A glutamate sits midway along an exposed β-strand of the hydroxyphenylacetyl-CoA thioesterase PaaI, with arginines nearby on the same sheet. This surface was the target of a 92-residue minibinder. All structures and outcomes described here were computed, and none was verified by experiment.

Target sequence: MPEIPDERRERIASDPFCQKLGVELTDLGPGTAATELTVTDDLLNFHGTPHGGAIYSLADAAFAAASNAEGDAALALETNISYFEAVEVGETLTAAAERVHERGRTASYRVAVTDEVGDEIAAFRGRVYLPGE

Starting binder sequence: GGLVFTIKDKNGNPVVLNLSPFAEFDPDKYFDDEDEYYEMLIDTVKEIYEVVLEAMGGDEEEARKILEAMAEKAYENGLYELYEAIMEVLAQ

A model of the two together, with the target as the first chain:
Amino acid sequence: MPEIPDERRERIASDPFCQKLGVELTDLGPGTAATELTVTDDLLNFHGTPHGGAIYSLADAAFAAASNAEGDAALALETNISYFEAVEVGETLTAAAERVHERGRTASYRVAVTDEVGDEIAAFRGRVYLPGE
Amino acid sequence: GGLVFTIKDKNGNPVVLNLSPFAEFDPDKYFDDEDEYYEMLIDTVKEIYEVVLEAMGGDEEEARKILEAMAEKAYENGLYELYEAIMEVLAQ
């Protein structure tokens, strides 16, 4: 598979917001990416369960990485997320993004959020516009 | 008014849809052809409809009500082409 340039990989992996949340880029390829988050007490909502915003951010980071991996900027048009299961503090979640459709200057991505045993925690979808040059 | 929608699926789980980028997106900056932009809107709305329909367990009447609410918000935010695209998809 074509290798993503080291400079681009480093730039995508160095997101300050992701660093603040503990979201780590673990894989990056053409139209694909994976991120990881271990749930800490800092990420809980007032009910004591992981904040939906943290899970969204984990998935959105994978989406942004996958959509920007191959070249010019990709501009988000729409995202959506369905939450299926709660998780516990100490669990490590993985978001795996892949491009599932391209038409003209738009592309659609699917991101599966899973726990350590592979159970689906959330499903995220996003569309980007590719302005080109 | 934001263009972020939270609905509950058939199991009571939240589904969050974020269309806010359309309020910040300037189509004249990126599209030479109004038909191309509108076709992109139609494609996006069709995908949103599929997500909403699945969330509602295939209940088209409920899915349509949700998209109608989205259309109203688009109109309130001055996003008339998005409004028209939603209404066109609902007419199919």

In the starting model, the binder's second strand paired with the target strand through backbone hydrogen bonds from P14, V16 and N18 to target Y83, I81 and T79. Its first helix and the following loop covered target L75 to E78 and Y129, while its second helix faced target R103 and R127. Each variant was compared with the parent sequence, meaning the best design up to that point. Residues belong to the binder unless marked as the target's.

L17F+F25M+E47W improved predicted binding and became the parent sequence. In the second helix, E47 had formed a salt bridge with target R127 and a hydrogen bond with S108. W47 instead lay against target V100, S108, R125 and R127 and hydrogen-bonded to E78. F17 kept the leucine's contact with target N80, while M25 only grazed target L75 and L77. The broad indole ring, well suited to lying along arginine side chains, was a plausible source of the gain, although no change was tested alone.

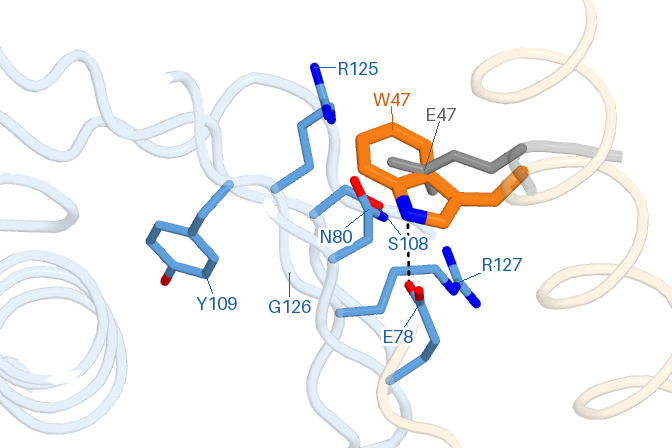
E47W near target E78, S108, R125 and R127, with the old side chain in gray, the new one in orange and target residues in blue. In every panel, a dashed line is a polar contact in that particular model; a bond that most other predictions lack is treated as absent in the text.

F17W+Y30M+W47N reduced predicted binding and was not kept. W17 added a hydrogen bond to target E78, and M30 in the loop contacted target L75 and Y129. The small N47, however, retained only target R127 among the tryptophan's partners. This suggested that coverage of the sheet mattered, though the other changes may have contributed.

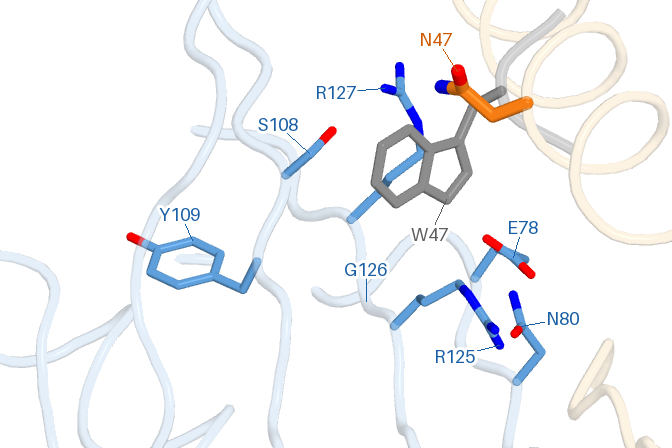
W47N near target E78, S108, R125 and R127.

I48H caused a large predicted loss and was discarded. I48, in the second helix, had rested against target E78. Histidine kept that contact and added a hydrogen bond, but T44 lost its bond to target R127. A polar ring may have fitted this space less well than a branched hydrocarbon.

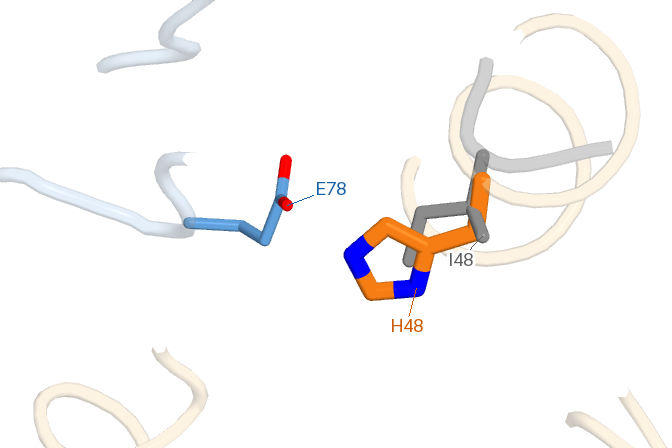
I48H beside target E78.

With V15Y+M40E+D43Y, predicted binding fell sharply, and the parent sequence stood. The variant could not be placed reliably on the target. V15 and D43 had made only marginal contacts, whereas M40 had packed against target L77. A charge beside that leucine was one possible cause, but could not be separated from the two added tyrosines.

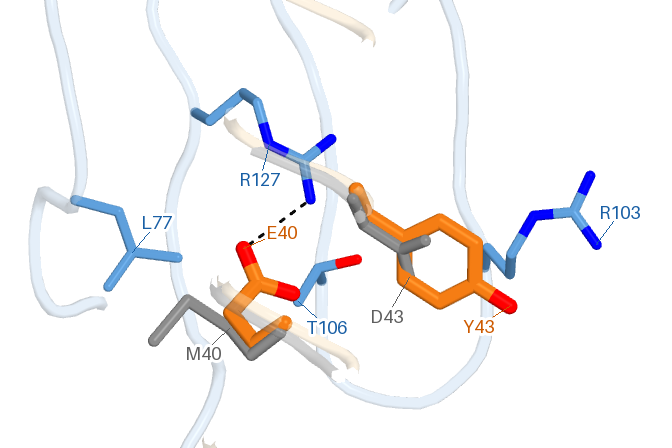
M40E and D43Y near target L77, R103, T106 and R127.

F22V gave a predicted gain and was carried forward. Both side chains packed against target L77 from the first helix, but V22 also formed a backbone hydrogen bond with it. The smaller residue probably let the two main chains approach, extending their pairing. V51 also regained an earlier contact with target N80.

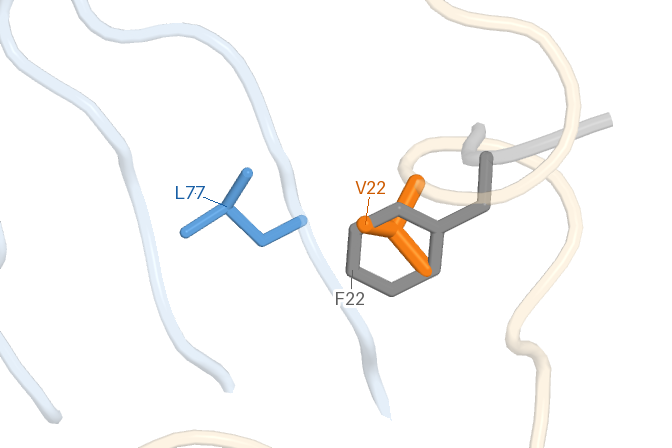
F22V beside target L77.

T44Y greatly reduced predicted binding and was dropped. From the second helix, T44 had touched and hydrogen-bonded to target R127. No dependable binding mode emerged with tyrosine, perhaps because the ring was too large for the gap between helix and sheet.

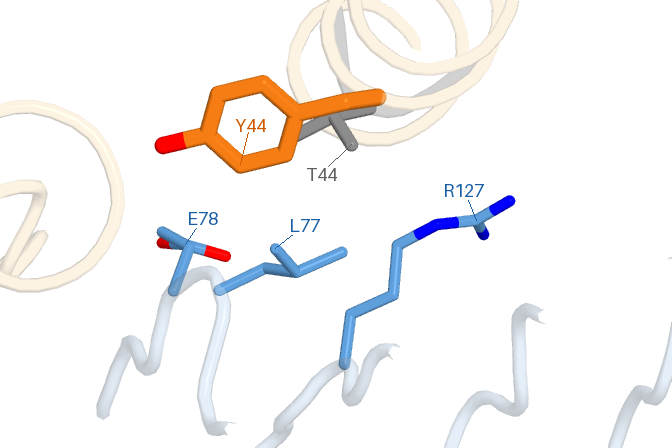
T44Y near target L77, E78 and R127.

A large predicted loss followed L19D+V22A+Y30E, which was also set aside. In the parent sequence, L19 lay against target E78, V22 against L77, and Y30 against L75, Y129 and P131. The variant's position was uncertain. It had less nonpolar surface at all three sites, and D19 may have been repelled by target E78.

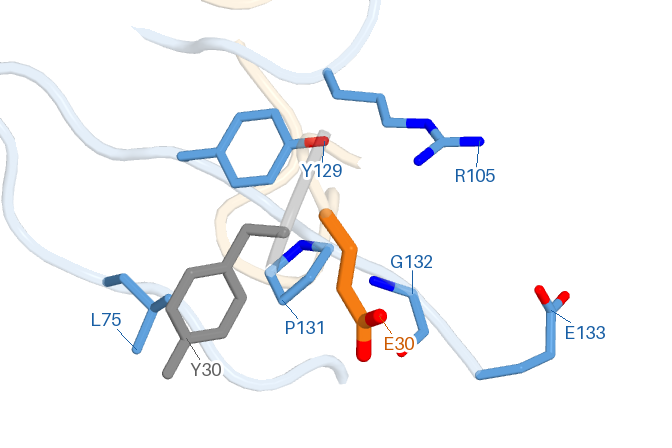
Y30E, overlaid on the parent's pose, near target L75, Y129 and P131.

F31E lowered predicted binding substantially and was not adopted. The loop residue F31 had packed against target Y129, whereas glutamate scarcely reached that tyrosine or target R105. Neighboring Y30 also lost contact with target P131. The nearby arginine apparently offered no compensation for the missing aromatic contact.

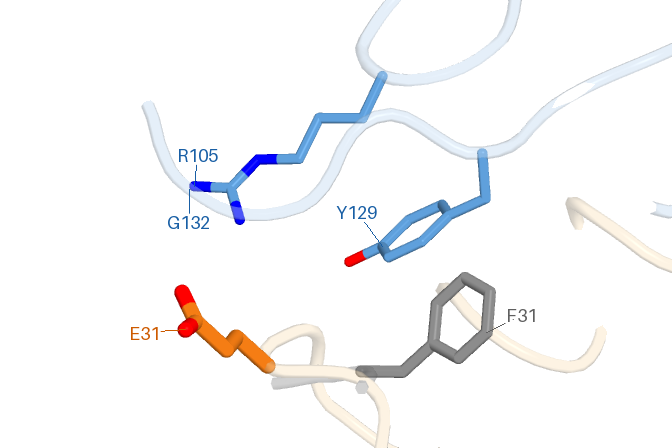
F31E near target R105 and Y129.

E36G left predicted binding essentially unchanged, so the parent sequence was retained. E36, in the second helix, had only brushed target R105 and Y129, and glycine made no stable contact. This peripheral side chain seemed to contribute little.

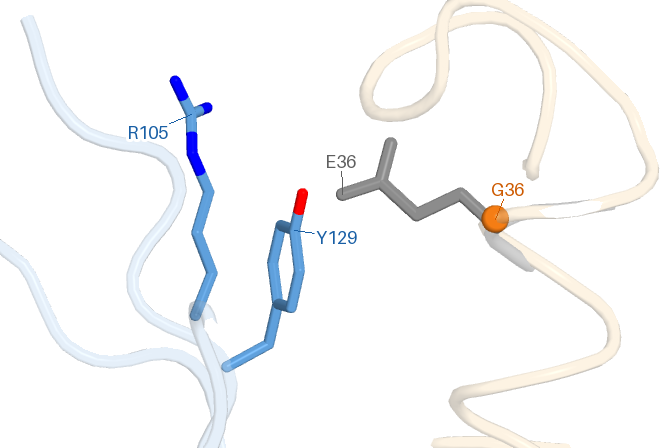
E36G near target R105 and Y129.

For F17Y+N18Q+I48V, the predicted loss was large, and the changes were discarded. No reliable complex was obtained. F17 and I48 had covered target N80 and E78, and N18 had paired with the backbone of target T79. Each substitution was chemically modest, so this region may have had little room for adjustment, but the responsible change was not identified.

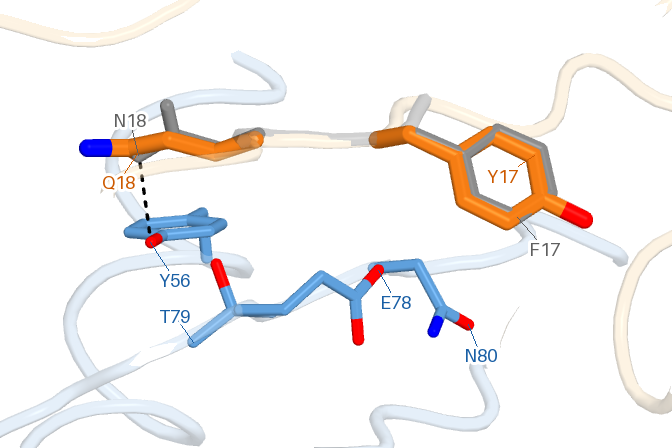
N18Q and F17Y near target Y56, E78, T79 and N80.

V51D improved predicted binding and joined the parent sequence. In the second helix, valine had simply packed against target N80 and R125. Aspartate hydrogen-bonded to target N80 and formed salt bridges with both R125 and R127. These interactions apparently outweighed the nearby like charge of target E78, along with the loss of Y30's hydrogen bond to target Y129 and D43's salt bridge to target R103.

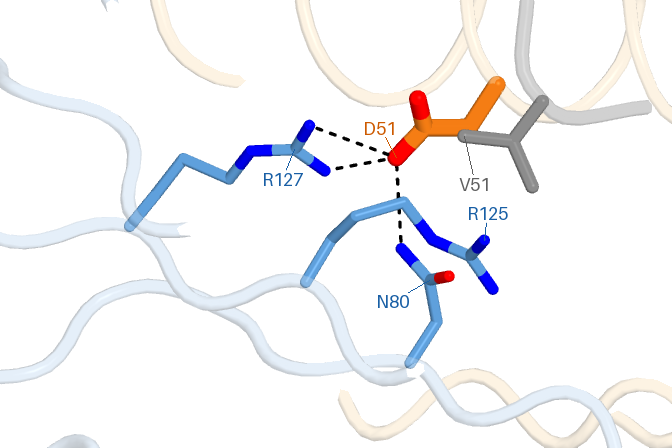
V51D near target N80, R125 and R127.

Predicted binding was much reduced by N13Q+M40L+I48F, which was not kept. L40 preserved methionine's contacts with target L77 and Y129. Q13, however, largely withdrew from target F84, F48 made little contact with target E78, and W47 lost target H101. As with histidine, a ring at position 48 may have disturbed the seating of the helix, though here the change was not isolated.

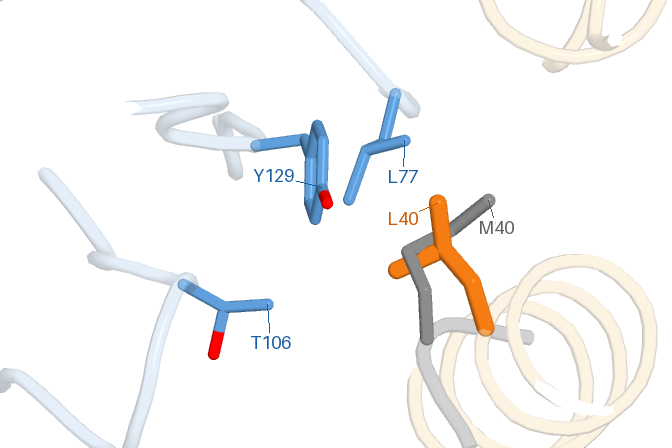
M40L near target L77, T106 and Y129.

V15Y+F17M+Y30E produced a large predicted loss and went no further. On the binder strand, Y15 extended valine's contact with target S82 to I81 and N80, hydrogen-bonding to the latter. M17 still touched target N80, and E30 still touched target L75. These contacts did not explain the loss, although a charge beside a leucine could have been unfavorable.

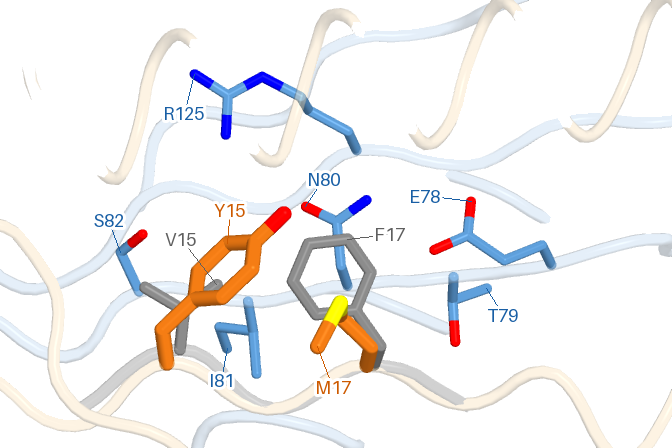
V15Y and F17M near target N80, I81 and S82.

L19V markedly reduced predicted binding, leaving the parent sequence in place. L19 had packed against target E78 from the first helix, and the variant had no well-defined placement. Valine is shorter and less favorable in helices, so either reach or local backbone shape may have suffered.

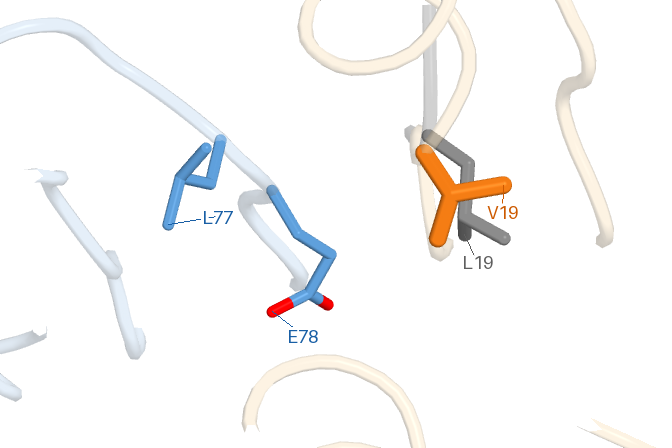
L19V, overlaid on the parent's pose, near target L77 and E78.

D43L resulted in a predicted loss and was not retained. D43 had rested against target R103, whereas leucine found no steady partner. K46 also lost target R103, and W47 lost target H101 and E102. Aspartate may have helped hold the second helix against this arginine-bearing edge of the sheet.

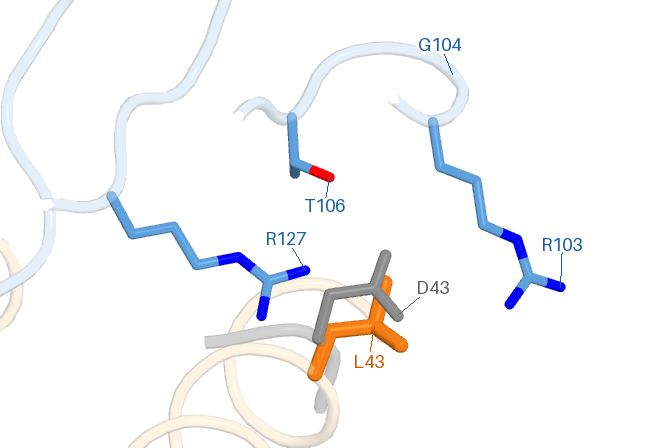
D43L near target R103, T106 and R127.

The variant V15M+F17L+Y30Q showed a large predicted loss and was dropped. M15 contacted target N80 in place of S82, while L17 and Q30 stayed on target N80 and L75. Farther away, M40 lost target Y129, and D43 and K46 lost target R103. Removing two aromatic rings may have loosened the fit, but individual effects were unresolved.

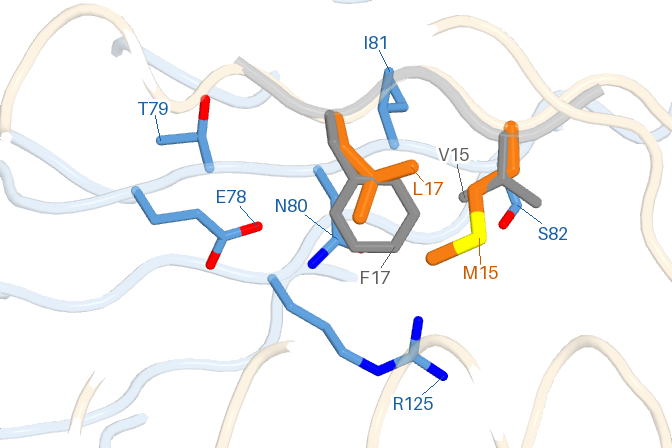
V15M and F17L near target N80, I81 and S82.

V15T+N18R+T44K strongly reduced predicted binding and was discarded. The model could not settle on an arrangement of the complex. V15 and N18 had lain along the target strand at S82 and T79, and T44 had by then only skimmed target L77 and E78. Lysine, like tyrosine, may have been too large at position 44, and the added positive charges may have suited an arginine-rich surface poorly.

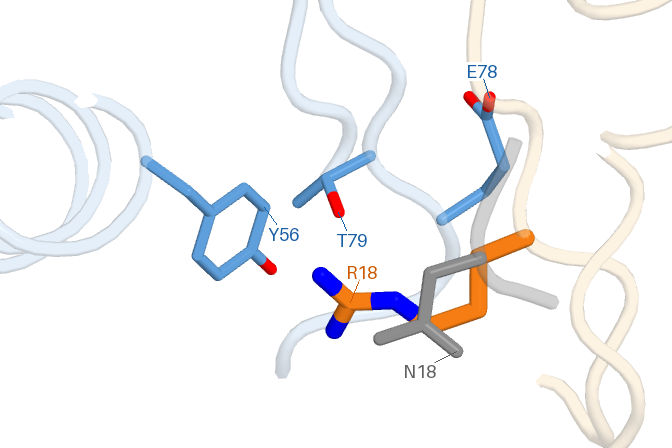
N18R, overlaid on the parent's pose, near target Y56, E78 and T79.

P14Y+F17L+N18V led to a large predicted loss and was not carried forward. The backbone hydrogen bonds to target Y83 and T79 survived, L17 remained on target N80, and V18 gained contact with target Y56. However, Y14 lacked proline's packing against target Y83, and the second helix lost contacts with target H101 and R103. Intact strand pairing was evidently not sufficient.

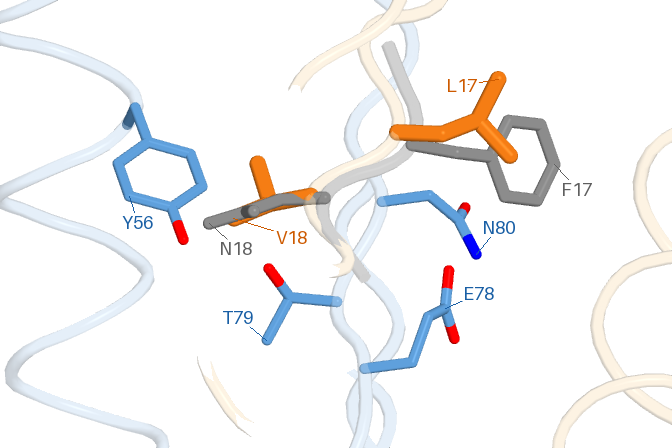
N18V and F17L near target Y56, T79 and N80.

With K46R, predicted binding was about the same, and lysine was kept. K46 had touched target R103 from the second helix, while arginine made no lasting contact. That encounter between like charges was probably of little value.

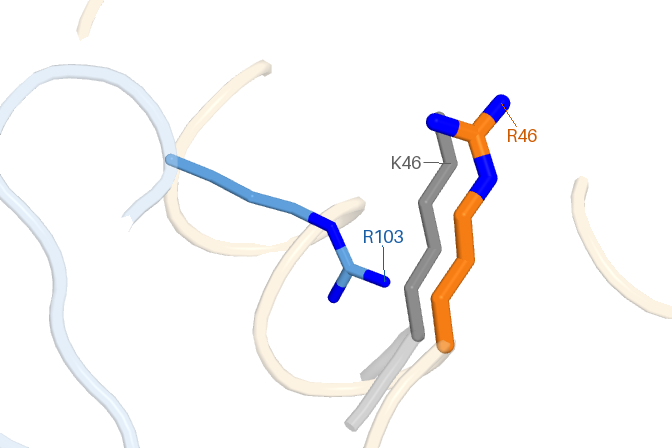
K46R beside target R103.

The best design carried L17F+F22V+F25M+E47W+V51D. Its predicted binding was greatly improved over the start, and its interface was modelled with confidence.

Final binder sequence: GGLVFTIKDKNGNPVVFNLSPVAEMDPDKYFDDEDEYYEMLIDTVKWIYEDVLEAMGGDEEEARKILEAMAEKAYENGLYELYEAIMEVLAQ

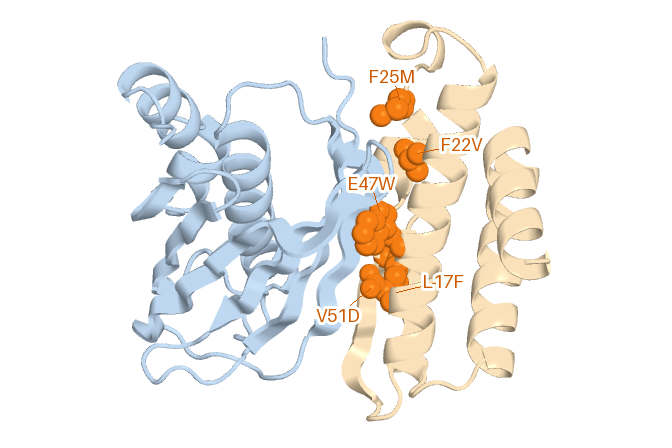
The final complex, with the target in pale blue, the binder in pale orange and side chains that differ from the start as orange spheres.

Overall, the predictions favored a binder that paired its backbone with target Y83, I81, T79 and L77, with the compact V22 at the end of that run. They favored the branched hydrocarbons L19 and I48 against target E78, and the aromatic F31 against target Y129. Along the second helix, they favored a small residue at 44, aspartate at 43 beside target R103, and aspartate at 51 between target N80, R125 and R127. Tryptophan at 47, spanning the sheet from target H101 to R127, also appeared favorable, although it, F17 and Y30 were assessed only in combined changes. Positions 36 and 46 tolerated the substitutions tried. The changes to avoid were bulk at 44, a ring at 48, a shorter side chain at 19, a charge at 31 and leucine at 43. An extra hydrogen bond was not, by itself, a reliable sign of a predicted gain.